User: Here is a 72-residue minibinder for a VapC family toxin, from a type II toxin-antitoxin system of Nitriliruptoria. How does it sit?

Target: MTLLIDTSVIMYAGGAAHPHREACRAVLQQVADGHLDAVVSTEVVQEILHRFSRGDRDIGVRMARSVLDLFGTLVPVDRAVMADATVRFRSAAELSARDALHAATCAVHGLEAIVSVDTDFDGLPDVRRVPPEALDQRH

Starting binder: MSPLEEIFEFADSPEYNRRELEIIDRVFRELGGEGAEPQLALGEALADEYELDDDQADIMQYQLEQLIKARQ

Structure prediction before any mutation:
């Protein structure tokens, strides 16, 4: 089963100390080692660049490049994904645009699980959230 | 340097978190330093006030809570 990696995994793995950091790092280590079948969407690059748009632009470019090099496959946020996302956004009054996009990405590309620390993904109708701690094999 | 090593190295870089660390330090001082107590919604307030992503705000709230604990 191929897992979609949410931007949060990358942000916690590269951020200051936090209880989620080591589990997120373990997930990325498994990707680097070839032990986890995982992909990111093209949206992850946009989210990284946005995060660093206020004065930290060189860091944003370096992190985005590292993500592109770490993941062998990017799933595109293309016309089909965006069309599906707009239908979902219209149909579910409580669904954020970001969540509609993630659900649409999974549906269009046949992905059933997203690895994320963000419990907002627990509300997605077609996607199971996998917390990074559930994949952490360090003991 | 591998892509993974570079991602992890950002965690040790003040430049990666400089703005966030300055905000944490300022908020800690404004809360009174020692005697300050973490507030449940502080992360959301930080995210709104400083235009942070939710994961940034969560990390910053944790770091603030650690500062408060260390001073008690």
């Amino acid at each position: 089963m191929t897992l979609l990696i949410d931007t949060s995994v990358i942000m916690y793995a590269g951020g200051a100390a936090h209880p989620h950091r080591e589990a997120c790092r373990a997930v990325l280590q498994q990707v680097a080692d070839g032990h986890l079948d995982a992909v990111v969407s093209t949206e992850v690059v946009q989210e990284i660049l946005h995060r660093f748009s206020r004065g930290d632009r060189d860091i944003g470019v370096r992190m985005a490049r590292s993500v592109l090099d770490l993941f062998g496959t990017l799933v595109p946020v293309d016309r089909a994904v965006m069309a599906d996302a707009t239908v979902r956004f219209r149909s579910a009054a409580e669904l954020s645009a970001r969540d509609a996009l993630h659900a649409a990405t999974c549906a269009v590309h046949g992905l059933e699980a997203i690895v994320s620390v963000d419990t907002d993904f627990d509300g997605l109708p077609d996607v199971r959230r996998v917390p990074p701690e559930a994949l952490d094999q360090r003991h | 340097m591998s892509p993974l090593e570079e991602i992890f190295e950002f965690a040790d870089s003040p430049e990666y978190n400089r703005r966030e660390l300055e905000i944490i330090d300022r908020v800690f001082r404004e809360l009174g330093g020692e005697g300050a107590e973490p507030q449940l919604a502080l992360g959301e307030a930080l995210a709104d006030e400083y235009e942070l992503d939710d994961d940034q705000a969560d990390i910053m709230q944790y770091q603030l809570e650690q500062l408060i604990k260390a001073r008690q």

Advisor: The binder's first helix lies along target Arg25, Arg62 and Ser66, its second meets target Phe52 and Ile59, and its fourth covers target Tyr12 and His18. Every structure and binding effect here is computed, not measured. Each trial alters the reference, the best binder so far.

User: Predict how leucine 4 to histidine, phenylalanine 8 to aspartate and glutamate 51 to tryptophan affect complex formation.

Advisor: It is predicted to be disfavoured. No reliable pose emerges, but the swaps probably sacrifice packing around target Leu28 and a salt bridge to target Arg54.

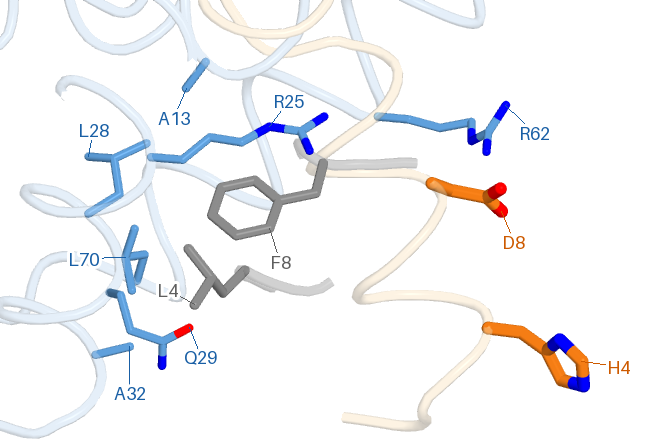
Leucine 4 to histidine and phenylalanine 8 to aspartate, overlaid on the reference pose near target Arg25 and Leu28, with old side chains gray, new ones orange and target residues blue. Only one of the repeated predictions is pictured each time, with dashes for its possible hydrogen bonds; a bond that most other predictions lack is treated as absent in the text.

User: Do glutamine 56 to leucine and glutamine 63 to methionine reduce affinity?

Advisor: No, predicted affinity is about level, so the reference stays. The glutamines hydrogen-bond to target Arg51 and Ala17; their replacements cannot be placed confidently, leaving the tolerance unexplained.

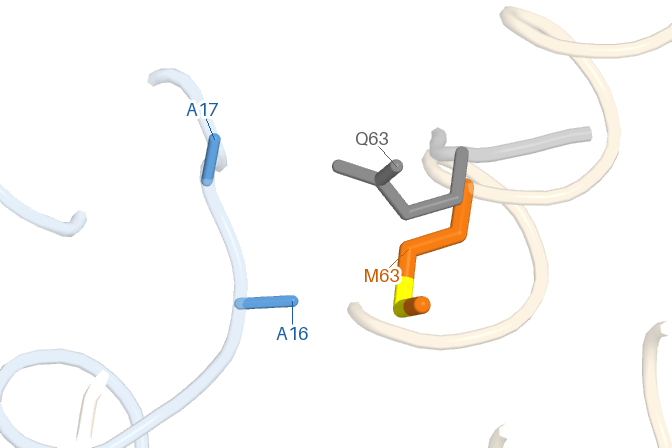
Glutamine 63 to methionine, beside target Ala16 and Ala17.

User: Keep, cut or indifferent: proline 3 to lysine, phenylalanine 10 to glycine and tyrosine 16 to valine?

Advisor: Cut; predicted binding worsens. The pose is uncertain, but both rings covering target Ile59 and Met63 are gone, and glycine may loosen the helix.

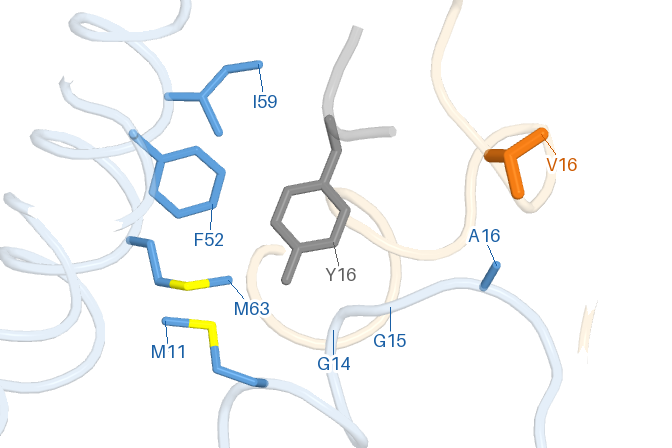
Tyrosine 16 to valine, overlaid on the reference pose near target Phe52, Ile59 and Met63.

User: What do alanine 11 to proline and isoleucine 24 to methionine do to complex formation?

Advisor: It is predicted to be strongly favoured, making this the reference. Binder Pro11 gives up a backbone hydrogen bond to target Gly14 but rests against Gly14 through Ala16. Binder position 24 has no lasting target contact either way, so any contribution might come through the fold. Neither swap can be credited alone.

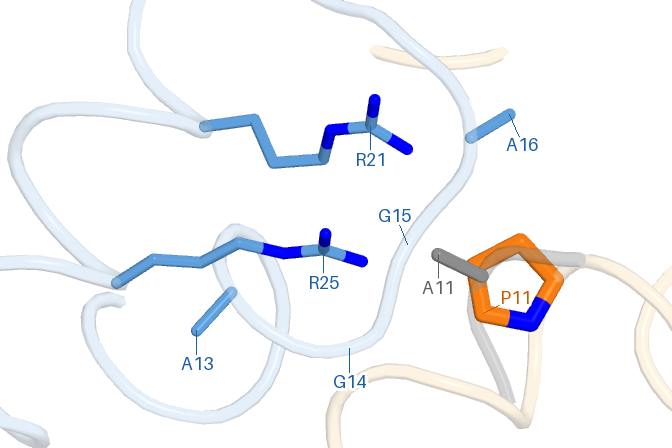
Alanine 11 to proline, beside target Gly14, Gly15 and Ala16.

User: Do aspartate 55 to leucine and aspartate 58 to threonine reduce affinity?

Advisor: Yes, predicted affinity falls sharply. Binder Asp55 pairs with target Arg51, and binder Asp58 hydrogen-bonds to target Tyr12 and His18. Losing these carboxylates is a plausible cause, though the variant has no dependable pose.

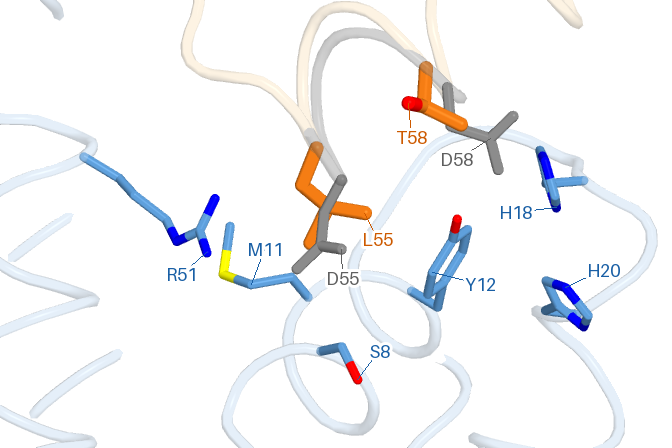
Aspartate 55 to leucine and aspartate 58 to threonine, near target Tyr12, His18 and Arg51.

User: Give me a call on phenylalanine 8 to tyrosine and phenylalanine 10 to serine.

Advisor: Cut; modelled binding is far worse. Binder Tyr8 still lies against target Arg25, but binder Ser10 loses target Ile59 and Met63 and only grazes Arg62. Uncovering that hydrophobic patch looks the likelier cost.

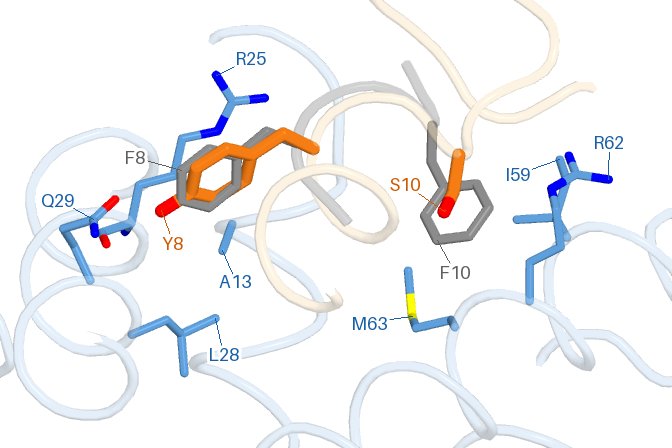
Phenylalanine 8 to tyrosine and phenylalanine 10 to serine, near target Arg25, Ile59 and Met63.

User: Predict complex formation with isoleucine 7 to valine and aspartate 58 to lysine.

Advisor: It is predicted to be strongly disfavoured. The binder's shorter Val7 scarcely reaches target Ser66. Its Lys58, whose charged amine cannot accept hydrogen bonds, loses those to target Tyr12 and His18.

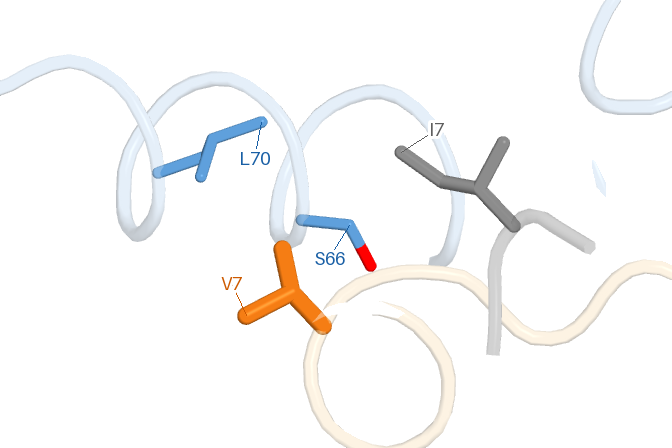
Isoleucine 7 to valine near target Ser66 and Leu70, with the old binder overlaid on the new pose.

User: Do glutamate 15 to aspartate, tyrosine 16 to phenylalanine and glutamate 51 to aspartate lower affinity?

Advisor: Yes, the computed drop is large. Binder Asp51 retains the salt bridge to target Arg54, but binder Asp15 nearly loses target Asp56. Without the hydroxyl, binder Phe16 drops a hydrogen bond to target Gly14, and it also leaves target Phe52 and Met63. These conservative swaps may add up.

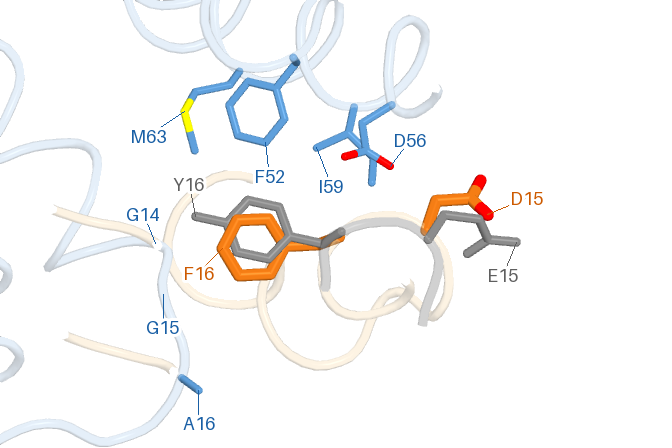
Tyrosine 16 to phenylalanine and glutamate 15 to aspartate, near target Gly14, Phe52 and Asp56.

User: Keep, cut or indifferent: arginine 19 to tyrosine and aspartate 58 to arginine?

Advisor: Cut; predicted binding is much weaker. Binder Tyr19 gains a hydrogen bond to the backbone of target Arg54, which apparently cannot offset binder Arg58 losing the bonds to target Tyr12 and His18.

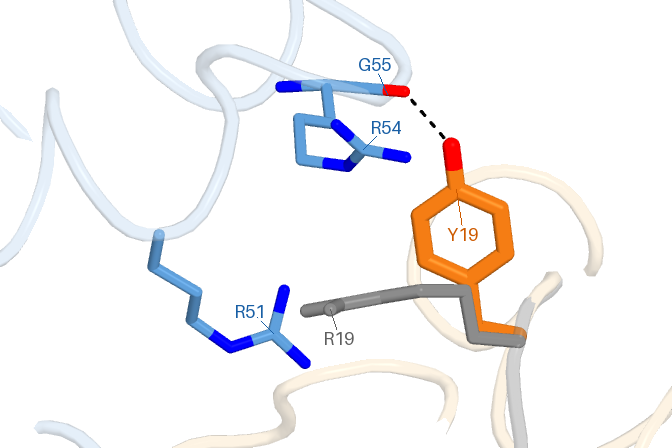
Arginine 19 to tyrosine, beside target Arg54 and Gly55.

User: How does complex formation respond to leucine 4 to tyrosine, arginine 19 to glutamate and aspartate 58 to leucine?

Advisor: It is predicted to be heavily disfavoured. The original residues touch target Leu28, Arg54 and His18, respectively. The new contacts are unresolved, though leucine cannot reproduce aspartate's side-chain hydrogen bonds.

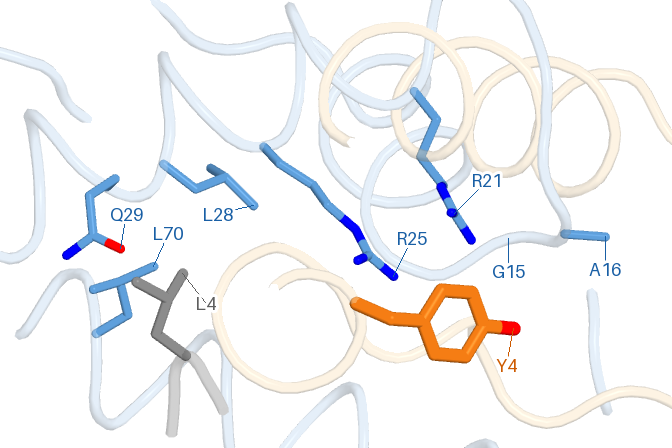
Leucine 4 to tyrosine, overlaid on the reference pose near target Leu28 and Gln29.

User: Do proline 11 to alanine and aspartate 53 to glutamate reduce affinity?

Advisor: No, they raise predicted affinity, and this becomes the reference. Binder Ala11 restores the backbone hydrogen bond to target Gly14. The binder's longer Glu53 trades a salt bridge with target Arg51 for one with Arg98 and hydrogen-bonds to target His50. Either swap may help; binder Met24 carries forward.

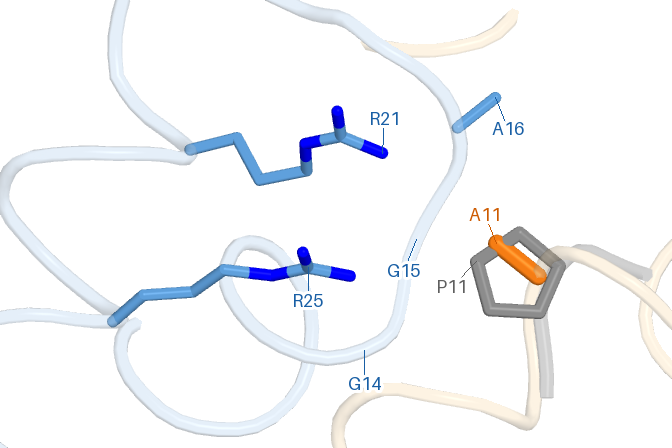
Proline 11 to alanine, beside target Gly14 and Gly15.

User: Your call on glutamate 6 to arginine, tyrosine 16 to glutamate and aspartate 55 to proline?

Advisor: Cut; expected binding worsens greatly. Binder Arg6 loses the salt bridge to target Arg62 and the hydrogen bond to Ser66. Target Arg51 gains binder Glu16 as a partner but loses binder Asp55, and proline may also disturb the helix.

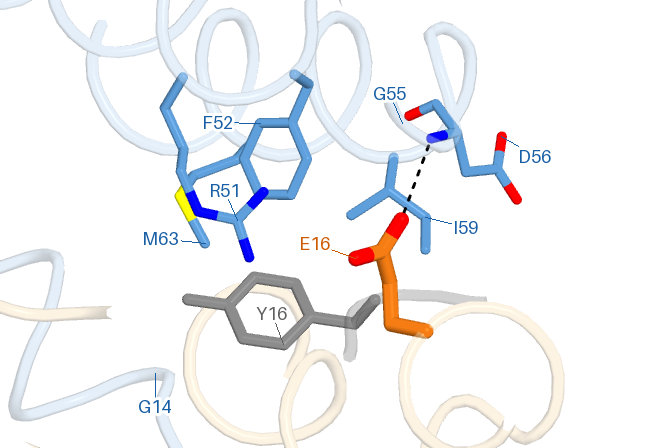
Tyrosine 16 to glutamate, near target Arg51, Phe52 and Ile59.

User: Predict the effect of tyrosine 16 to leucine and arginine 19 to alanine.

Advisor: Complex formation is predicted to be disfavoured. Neither replacement holds a steady contact, so the cost could lie in tyrosine's lost packing around target Phe52, arginine's lost hydrogen bond to the target Arg51 backbone, or both.

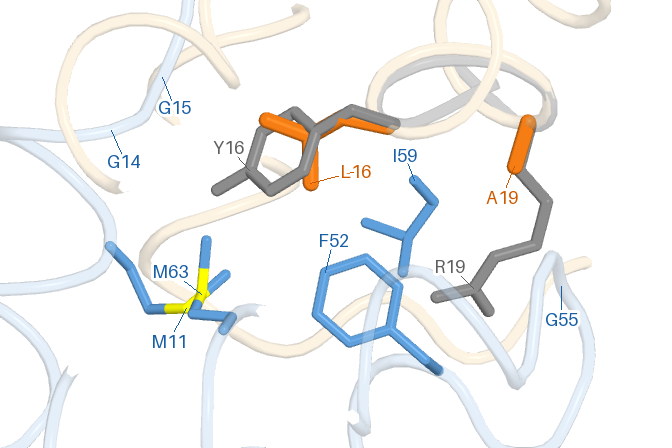
Tyrosine 16 to leucine and arginine 19 to alanine, near target Phe52, Gly55 and Ile59.

User: Do phenylalanine 8 to methionine, phenylalanine 10 to leucine and aspartate 55 to glutamine weaken affinity?

Advisor: Yes, predicted affinity drops steeply. All three keep their packing partners, but neutral binder Gln55 loses the salt bridge to target Arg51, and hydrogen bonds to target Arg25, Gly14 and Ser66 disappear. Packing alone seems insufficient.

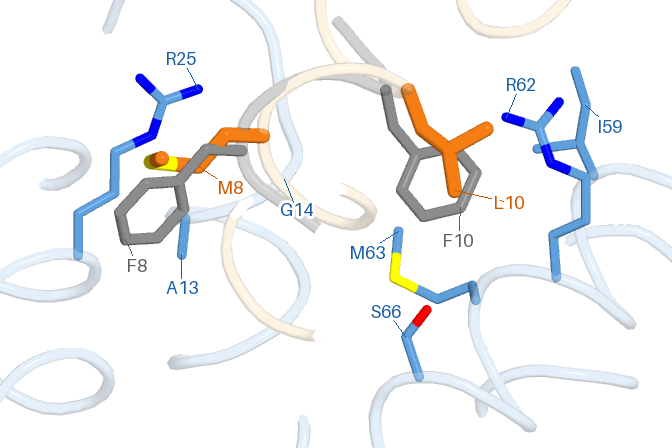
Phenylalanine 10 to leucine and phenylalanine 8 to methionine, near target Arg25, Arg62 and Met63.

User: Keep, cut or indifferent: glutamate 6 to aspartate, glutamate 53 to methionine and aspartate 58 to histidine?

Advisor: Cut; computed binding is far poorer. Binder Asp6 seems too short to bridge to target Arg62, binder Met53 forfeits polar links to target His50 and Arg98, and binder His58 only brushes target Tyr12 and His18.

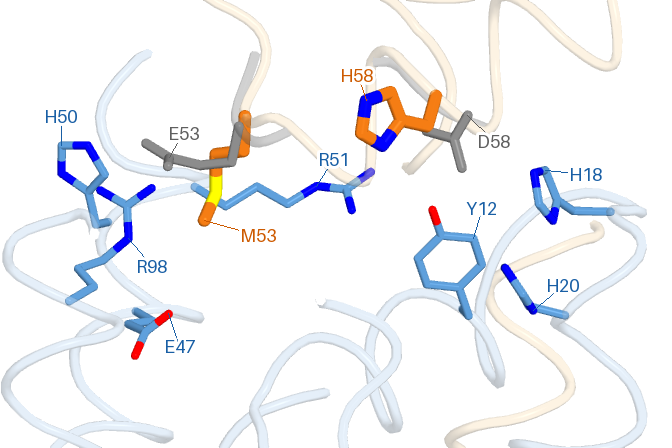
Glutamate 53 to methionine and aspartate 58 to histidine, near target Tyr12, His18, His50 and Arg98.

User: Predict complex formation with glutamate 9 to aspartate, alanine 11 to glycine and tyrosine 16 to serine.

Advisor: It is predicted to be favoured, giving a new reference. Binder position 9 still has no steady contact, and Gly11 keeps the backbone bond to target Gly14. Binder Ser16 sheds most of tyrosine's packing, and the bridge to target Arg98 goes. The contacts do not explain this gain.

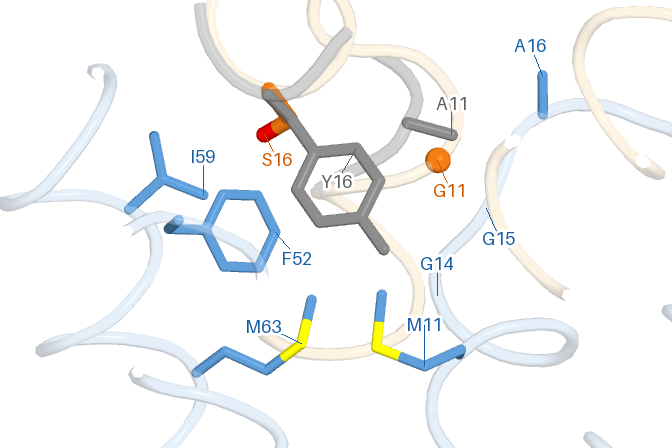
Tyrosine 16 to serine and alanine 11 to glycine, near target Gly14, Phe52 and Ile59.

User: Which design is best overall?

Advisor: The current reference: MSPLEEIFDFGDSPESNRRELEIMDRVFRELGGEGAEPQLALGEALADEYELEDDQADIMQYQLEQLIKARQ

It is predicted to bind far better than the start, and carries glutamate 9 to aspartate, alanine 11 to glycine, tyrosine 16 to serine, isoleucine 24 to methionine and aspartate 53 to glutamate.

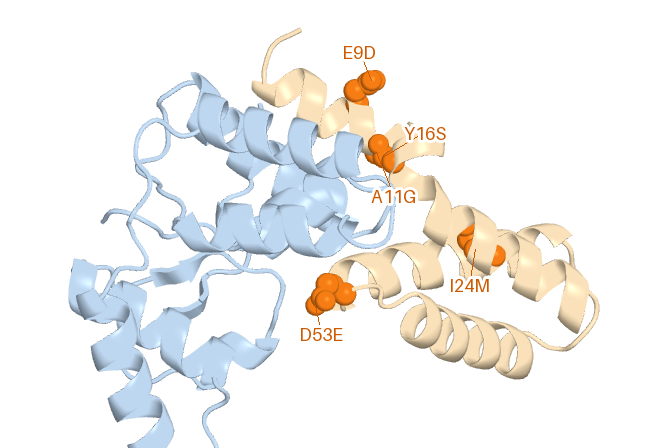
The final complex, with the target pale blue, the binder pale orange and side chains that differ from the start as orange spheres.

User: What does this target want from a binder?

Advisor: The predictions favour well-placed acids on the binder: Asp58 for target Tyr12 and His18, Asp55 for target Arg51, Glu6 for target Arg62, and Glu53 near target His50. They also favour aromatic binder Phe10 over target Ile59 and Met63, binder Phe8 against target Arg25, and a small residue at position 11 bonding to the target Gly14 backbone. Binder Ile59 and Tyr62 pack around target His18 but are never varied.

Because the swaps come in groups, each preference is an inference, and binder position 16 shows that a residue with extensive contacts can still be replaceable. The predictions argue most consistently against shrinking binder Phe10 or removing the carboxylate of binder Asp55 or Asp58.